# Editing an antibody Fv against an ArsR-type helix-turn-helix protein

The surface this antibody covers is made of helices, a short glycine-containing loop and neighbouring strands. It is rich in acidic side chains, with arginines, leucines and accessible backbone among them. It belongs to a bacterial HTH arsR-type domain-containing protein.

Target: MPPRTYHHPDTDEIAIPRVLFALSEPLRLNMVRMLAEQGETDSIDLGPELPRSTLTHHTSLLRESGVVFVRAEGRKCMIRLREDDLEARFPGLLGTVLTGYESAADDRGEADA

Starting Fv: VH: QVQLQQSGPRLVRPSQTLSLTCAISGDSIELSFHPWSWIRQSPSRGLEWLGRTSRFPSKPNDYAVSVKSRITVNPDTSRNQFTLQLNSVTPEDTALYYCARENYQIRIILIWGQGTLVTVSS VL: QSALTQPASVSGSPGQSITISCTGTSSDIGDYNYVSWYQQHPDKAPKVLLYEVDFRPSGVSSRFSGSKSGNTASLTISGLQAEDQADYHCSSVDSNGNYVFGGGTKLTVL

This is the structural model for those sequences.
């Protein structure tokens, strides 16, 4: 087994219940939002205050669902959205979810103001 | 297969507004989560990225510093197209203009329109 | 002036290897691995050859390869062919995530 190779579902294996489960956790949804805003990102920057095992747990769930692609780059673990694959399988899903999350994030900001 | 078809005038007088339209087929500007952008190319300056649509309704578009004060990029979801407006043009704005769809996750411009040569002169 | 520096032209004979450089700063090339290369034939839009420094999309010949050292990225074309005669553009992103390009390199196949 080559080191730092990650298993990803083929596009036709991406299933809606697994995607919805991956997106149901607020922490994972925020990671997906960060990827949408920043593009491909080092995994440590998606959860800088998280323990490494917790970070790996969440990024593995996103990867196994087909929501993200994970690759090694030297010592870094780089993560990006599989936007085209998700759009091919479920047109409009990612945009709808992230727009809805953006509204919820704005409401949290109002509580602090 | 996504295709981008450009239209707009090829001659613009100095001080006027350059306006171009990019029609999208094979994708939906409303539903797609990709940024839509304009790039121009001239012999003296090469390729120059001008700006992109925001993927989020609450966030502003991104524009290149060199044109930020003069540029507007507008999506039109009802016609599945987006436009470039560049105000107060000078002969230095003479260029071949491309619309494009970015693949933002990997930082490339993958899908390009056919290009529109716009000349700014009196 | 372009943000990234490329030679204005390079040339080579069929079968040879050539390398095109693209030099920037730590904030666009040195600290990031988002260097891309585009090939542009006359009257055509640019076409992606490489992205993320050295990744080759499907359909691009293995004769094209990329590398980076410090603030300089390189495109290498091995086994040069007549159809490789074109303009080549490097790109990266700045600290705001906006694209920056090199000035372009005209490759002549002799």
């Amino acid at each position: 087994m080559p080191p730092r190779t990650y298993h990803h579902p083929d596009t036709d294996e991406i299933a809606i219940p697994r995607v919805l489960f991956a997106l149901s956790e607020p922490l994972r949804l925020n990671m997906v939002r960060m990827l949408a805003e920043q593009g491909e990102t080092d995994s440590i920057d998606l959860g800088p205050e998280l323990p490494r095992s917790t970070l790996t747990h969440h990024t593995s769930l996103l990867r196994e669902s087909g929501v993200v692609f994970v690759r090694a780059e030297g010592r870094k673990c780089m993560i990006r959205l599989r936007e085209d694959d998700l759009e091919a399988r479920f047109p409009g899903l990612l945009g709808t979810v992230l727009t809805g999350y953006e509204s919820a994030a704005d409401d949290r900001g109002e509580a602090d103001a | 297969q996504v295709q981008l078809q450009q239209s707009g005038p090829r001659l613009v007088r100095p001080s006027q507004t350059l306006s171009l339209t990019c029609a999208i087929s094979g994708d939906s500007i409303e539903l797609s989560f990709h940024p839509w952008s304009w790039i121009r190319q001239s012999p003296s300056r090469g390729l120059e990225w001008l700006g992109r649509t925001s993927r989020f309704p609450s966030k502003p578009n991104d524009y290149a510093v060199s044109v930020k004060s003069r540029i507007t990029v507008n999506p039109d979801t009802s016609r599945n197209q987006f436009t470039l407006q560049l105000n107060s043009v000078t002969p230095e704005d003479t260029a071949l203009y491309y619309c494009a769809r970015e693949n933002y996750q990997i930082r490339i411009i993958l899908i390009w329109g056919q290009g529109t040569l716009v000349t700014v002169s009196s | 002036q372009s943000a990234l520096t490329q030679p204005a032209s390079v040339s080579g004979s069929p079968g040879q290897s050539i390398t095109i450089s693209c030099t920037g700063t730590s904030s666009d090339i040195g600290d990031y691995n988002y260097v891309s290369w585009y090939q542009q034939h006359p009257d055509k839009a640019p076409k992606v050859l490489l992205y993320e420094v050295d990744f080759r999309p499907s359909g691009v010949s293995s004769r094209f390869s990329g590398s980076k050292s410090g603030n300089t990225a390189s495109l290498t074309i091995s086994g040069l062919q007549a159809e490789d005669q074109a303009d080549y553009h490097c790109s990266s992103v700045d600290s705001n995530g906006n694209y920056v390009f090199g000035g372009g390199t005209k490759l002549t196949v002799l």

All structures and binding effects here are computed, not measured. Numbering is sequential along each chain rather than by an antibody scheme. Binder residues carry VH or VL, and the others are the target's. Each candidate is a single edit to the incumbent, the best design so far.

## Candidate 1: VL Asn33 to Ile

The VL Asn33 to Ile variant gives a predicted loss of affinity. In CDR-L1, the asparagine lies against target Glu73 and hydrogen-bonds to it. Isoleucine has no side-chain donor for a carboxylate, which may explain the loss, though its own placement is uncertain. The starting design remains the incumbent.

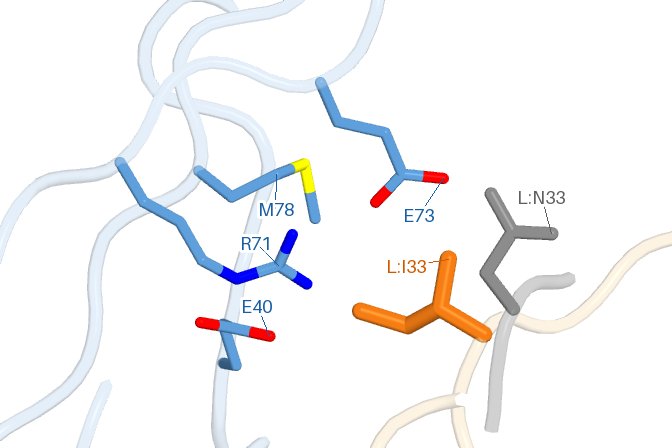
VL Asn33 to Ile, with the old side chain gray, the new one orange, and target Glu40, Arg71, Glu73 and Met78 blue. Each close-up shows one of several predicted models, with close polar atoms joined by dashes; the discussion ignores those that don't recur across predictions.

## Candidate 2: VH Gln105 to Phe

With VH Gln105 to Phe present, the predicted hold on the target loosens sharply. This CDR-H3 glutamine nestles among Gly39, Arg80, Leu81 and Glu83, hydrogen-bonding to Glu83 and the backbone of Leu35 and Leu81, while its main chain pairs with that of Glu40. The variant has no reliable bound structure, but a bulky ring probably cannot satisfy the polar groups that the amide serves.

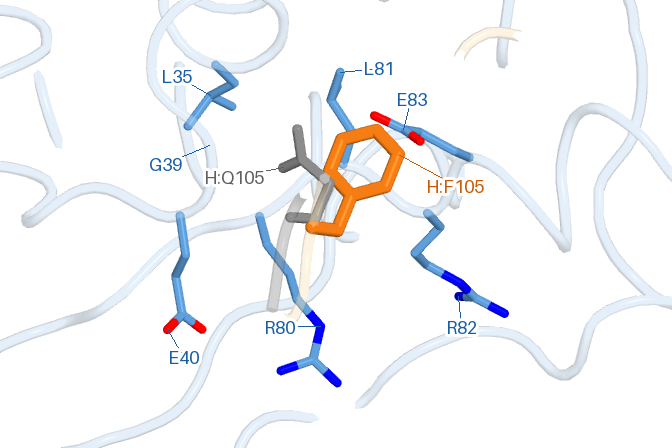
VH Gln105 to Phe, laid onto the earlier design's pose, near target Leu35, Gly39, Arg80, Leu81 and Glu83.

## Candidate 3: VH Gln105 to Thr

VH Gln105 to Thr is expected to weaken binding greatly. Threonine is polar, but short and branched, so it probably cannot reach the backbone of Leu35 and Leu81 as glutamine does. The model leaves its new contacts unresolved.

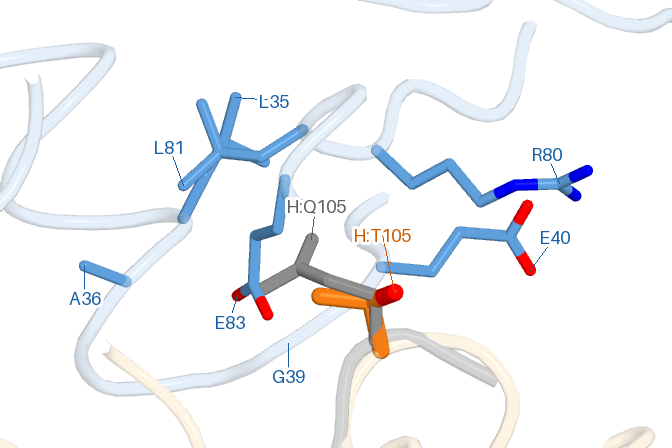
VH Gln105 to Thr, laid onto the earlier design's pose, with target Leu35, Glu40, Leu81 and Glu83.

## Candidate 4: VL Tyr34 to Asn

If VL Tyr34 to Asn is introduced, modelled binding becomes much weaker. The CDR-L1 tyrosine rests against Glu40 and hydrogen-bonds to its backbone. Asparagine, which cannot be placed with confidence, presumably lacks both the reach and the broad face for that job.

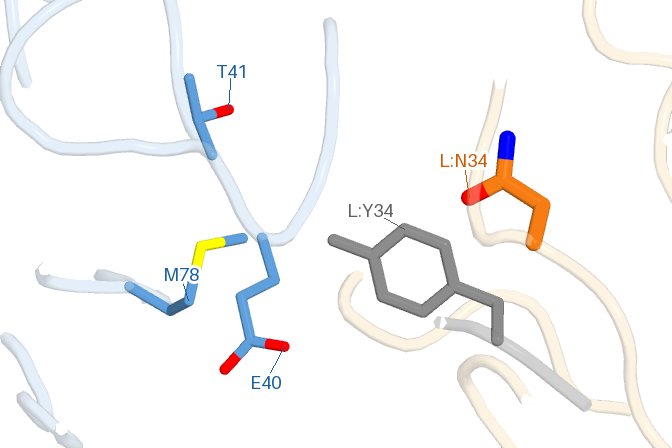
VL Tyr34 to Asn beside target Glu40, Thr41 and Met78.

## Candidate 5: VL Asn33 to His

Once VL Asn33 to His is in the sequence, predicted affinity is far lower. Histidine could in principle donate a hydrogen bond to Glu73, as the asparagine does, yet no dependable arrangement emerges. This suggests that size and geometry matter here as well as polarity.

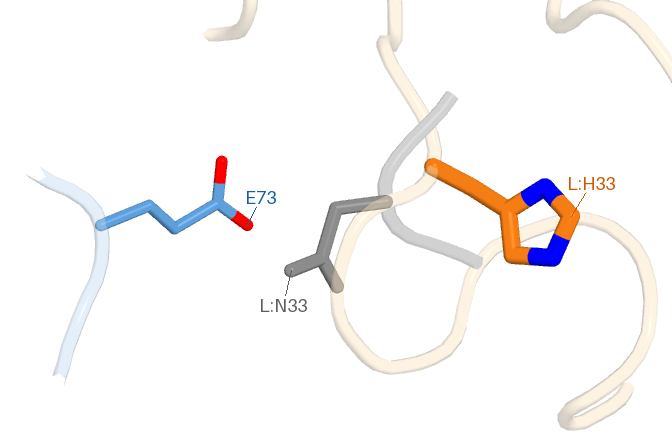
VL Asn33 to His beside target Glu73.

## Candidate 6: VH Pro57 to Arg

The VH Pro57 to Arg variant gives a predicted gain in affinity. The CDR-H2 proline only grazes Glu102, whereas arginine hydrogen-bonds to the backbone of Glu37. Its neighbours adjust too: VH Arg55 trades a hydrogen bond to the Ala36 backbone for one to Thr99, and VH Ser58 loses its bond to Glu102.

A positive charge plausibly suits this acidic patch, and removing proline may let the loop settle differently, but the edit does not separate these effects. This candidate becomes the incumbent, and VH Arg57 is carried forward.

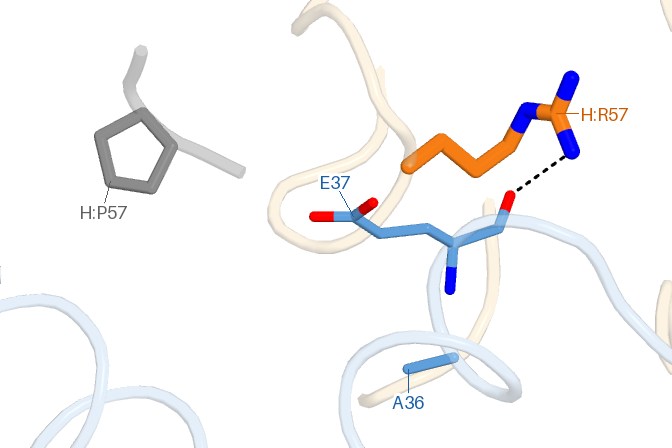
VH Pro57 to Arg, with the old binder laid onto the new pose, near target Ala36 and Glu37.

## Candidate 7: VH Gln105 to Ser

With VH Gln105 to Ser in place, the computed grip loosens markedly. In the new incumbent, glutamine still bridges the backbone of Leu35 and Leu81. Serine is probably too short to span that gap or fill the space beside Arg80 and Glu83, although the variant's structure is too uncertain to show this.

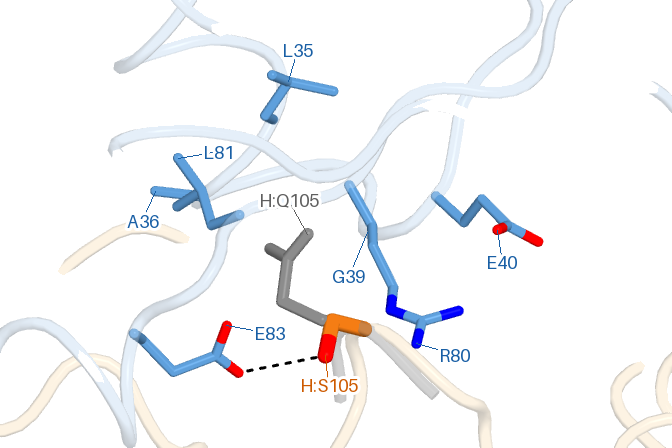
VH Gln105 to Ser among target Leu35, Gly39, Arg80, Leu81 and Glu83.

## Candidate 8: VH Arg107 to Asn

VH Arg107 to Asn is expected to weaken binding substantially. In the incumbent, this CDR-H3 arginine lies over Gly39 and hydrogen-bonds to the backbone on either side, at Gln38 and Glu40. No trustworthy pose is found with asparagine, whose shorter, neutral side chain seems unlikely to straddle the loop as arginine does.

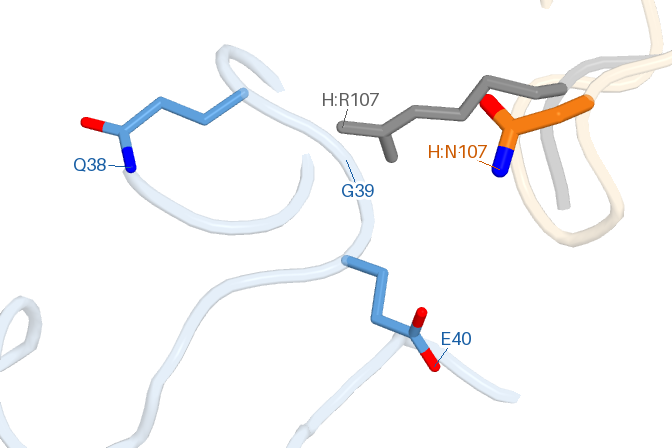
VH Arg107 to Asn beside target Gln38, Gly39 and Glu40.

## Candidate 9: VH Ile106 to Tyr

If VH Ile106 to Tyr is introduced, predicted binding falls steeply. The isoleucine, also in CDR-H3, leans against Arg80. Tyrosine can stack well on arginine, but here it yields no convincing complex. The larger ring may disturb the flanking VH Gln105 and VH Arg107, though the contacts alone do not explain so large a loss.

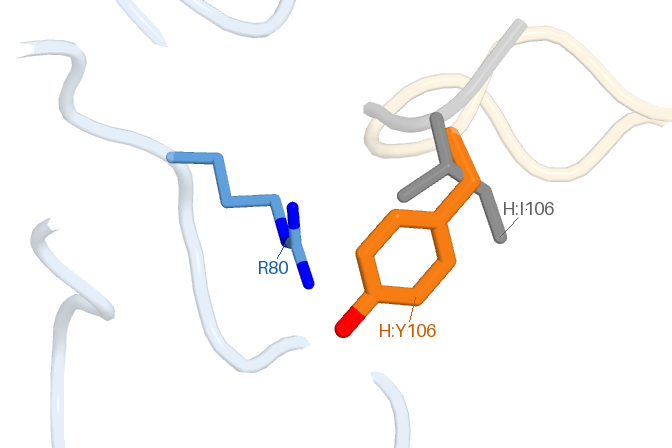
VH Ile106 to Tyr, laid onto the earlier design's pose, beside target Arg80.

## Candidate 10: VH Arg107 to Ser

Once VH Arg107 to Ser is made, computed affinity is much lower. The new contacts cannot be read reliably, but serine, like asparagine, gives up the length and charge that arginine brings to the loop from Gln38 to Glu40. A small polar group is apparently not enough.

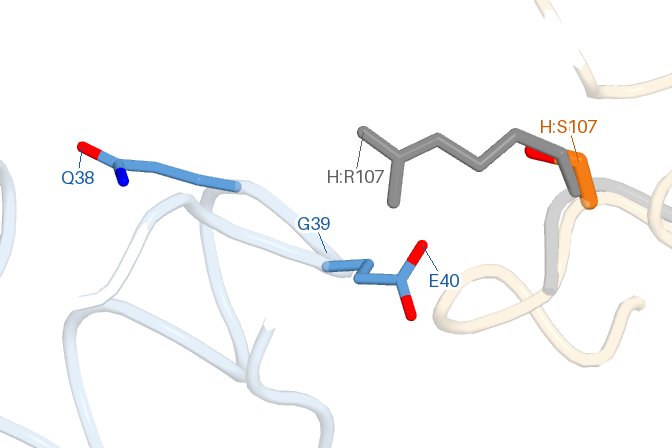
VH Arg107 to Ser with target Gln38, Gly39 and Glu40.

## Candidate 11: VL Tyr34 to Val

The VL Tyr34 to Val variant shows a large predicted loss of affinity. The incumbent's tyrosine hydrogen-bonds to Glu40, which a valine side chain cannot do, and the variant's binding mode is unsettled. Since polar asparagine also fares badly here, the likely requirement is a donor held well out from the loop.

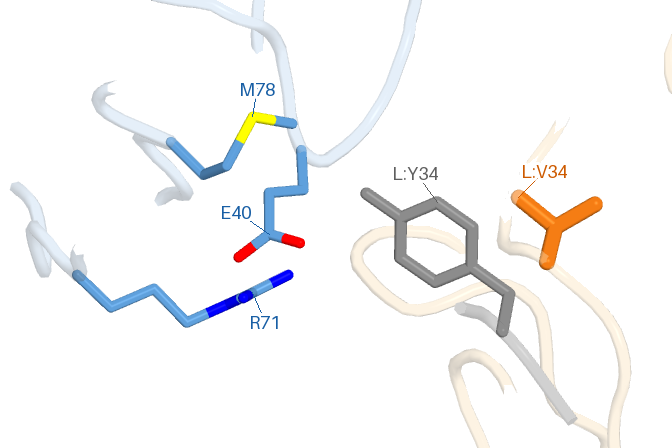
VL Tyr34 to Val near target Glu40, Arg71 and Met78.

## Candidate 12: VH Gln105 to Phe

With VH Gln105 to Phe present, now alongside VH Arg57, the modelled hold again loosens sharply. Once more there is no credible pose, and the ring has no way to replace glutamine's bonds to Leu35 and Leu81. The gain in CDR-H2 does not appear to relax this requirement.

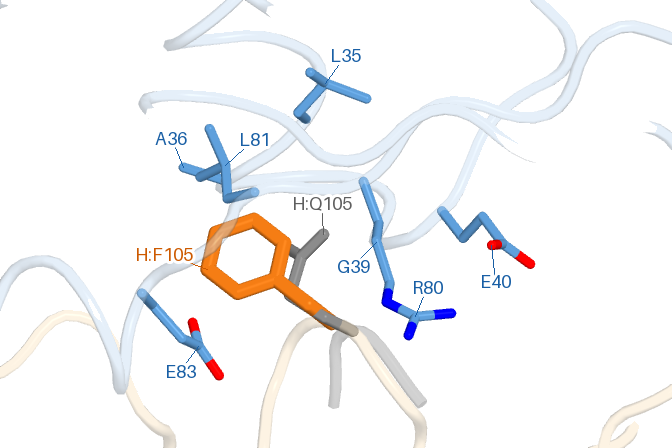
VH Gln105 to Phe, laid onto the earlier design's pose, with target Leu35, Ala36, Arg80, Leu81 and Glu83.

## Candidate 13: VH Phe33 to Leu

VH Phe33 to Leu is expected to improve binding. In the incumbent, this CDR-H1 phenylalanine touches Ala36, Leu81, Glu83, Leu94 and Leu98, and leucine keeps only Glu83, Leu94 and Leu98. Elsewhere, VH Asp27 no longer sits close to the like-charged Glu87, and VH Arg57 loses its bond to the Glu37 backbone.

The smaller, more flexible side chain may fit the target's leucines more comfortably, and reduced repulsion may help, but the contacts do not settle the cause. This candidate becomes the incumbent, carrying VH Leu33 and VH Arg57.

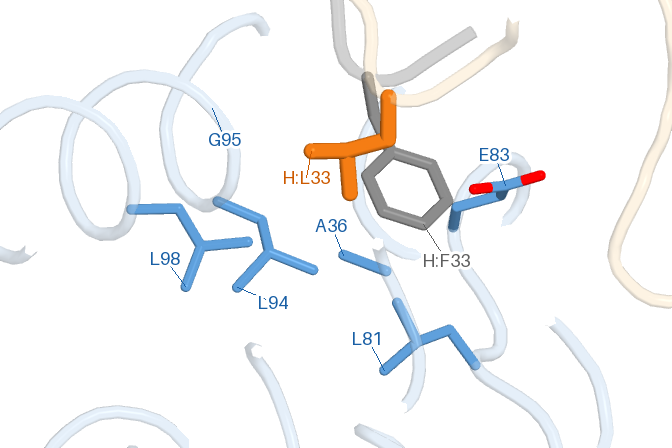
VH Phe33 to Leu among target Ala36, Leu81, Glu83, Leu94 and Leu98.

## Candidate 14: VH Ser32 to Pro

If VH Ser32 to Pro is introduced, binding is predicted to weaken greatly. The CDR-H1 serine has no consistent target contact, while proline presses against Gly95 and Leu98. However, VH Leu33 exchanges Leu98 for Gly95, and VH Arg55 loses its hydrogen bonds to Thr99 and the Gly95 backbone. The rigid ring seems to gain its contacts by displacing more useful ones.

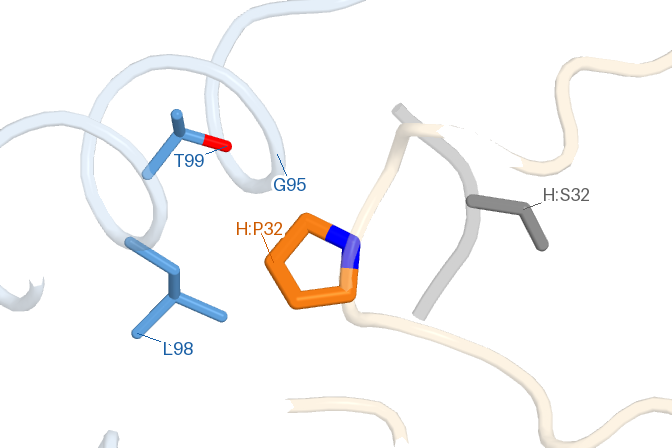
VH Ser32 to Pro, with the old binder laid onto the new pose, near target Gly95, Leu98 and Thr99.

## Candidate 15: VL Asn33 to Lys

Once VL Asn33 to Lys is in the sequence, expected affinity is far lower. Lysine lies against Glu73, as the incumbent's asparagine does, but forms no salt bridge and brings its charge close to Arg71. Repulsion plausibly contributes, although the losses with isoleucine and histidine suggest that fit is also limiting.

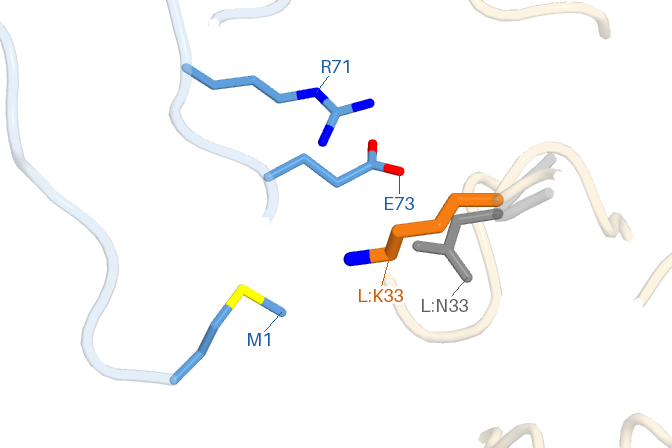
VL Asn33 to Lys near target Met1, Arg71 and Glu73.

## The resulting design

The best design is candidate 13, which combines VH Pro57 to Arg with VH Phe33 to Leu. It is predicted to bind far better than the starting Fv, and its interface is modelled with moderate confidence.

Final Fv: VH: QVQLQQSGPRLVRPSQTLSLTCAISGDSIELSLHPWSWIRQSPSRGLEWLGRTSRFRSKPNDYAVSVKSRITVNPDTSRNQFTLQLNSVTPEDTALYYCARENYQIRIILIWGQGTLVTVSS VL: QSALTQPASVSGSPGQSITISCTGTSSDIGDYNYVSWYQQHPDKAPKVLLYEVDFRPSGVSSRFSGSKSGNTASLTISGLQAEDQADYHCSSVDSNGNYVFGGGTKLTVL

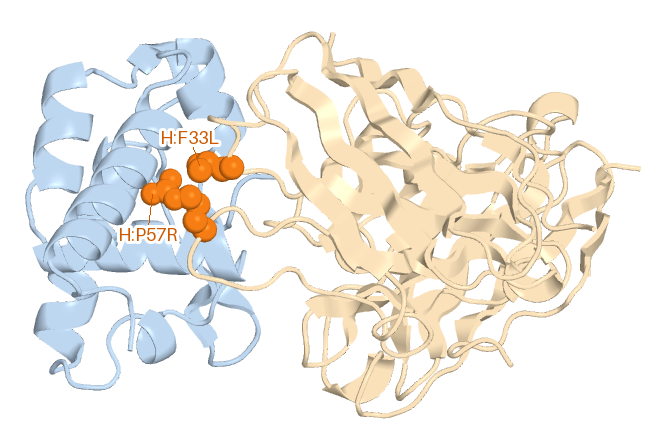
The whole final complex, with the target pale blue, the binder pale orange, and the side chains of VH Leu33 and VH Arg57 as orange spheres.

## What this target wants from a binder

The predictions favor long hydrogen-bonding side chains around the target's Gly39 loop. VH Gln105 bridges the backbone of Leu35 and Leu81, VH Arg107 binds that of Gln38 and Glu40, and VL Tyr34 reaches Glu40. Beside them, isoleucine is preferred to tyrosine at VH 106 against Arg80, and a small neutral amide is preferred at VL 33 against Glu73.

The predicted room for improvement lies along the helices. There the models favor a medium-sized aliphatic residue at VH 33, against Leu94 and Leu98, and arginine over proline at VH 57. That arginine ends up bonding to Glu102 through its main chain, so its benefit may owe as much to loop shape as to charge.

The predictions argue against shortening the long polar side chains, putting aromatic rings at VH 105 or VH 106, placing lysine beside target Arg71, or adding a proline at VH 32 that costs VH Arg55 its bonds to Gly95 and Thr99.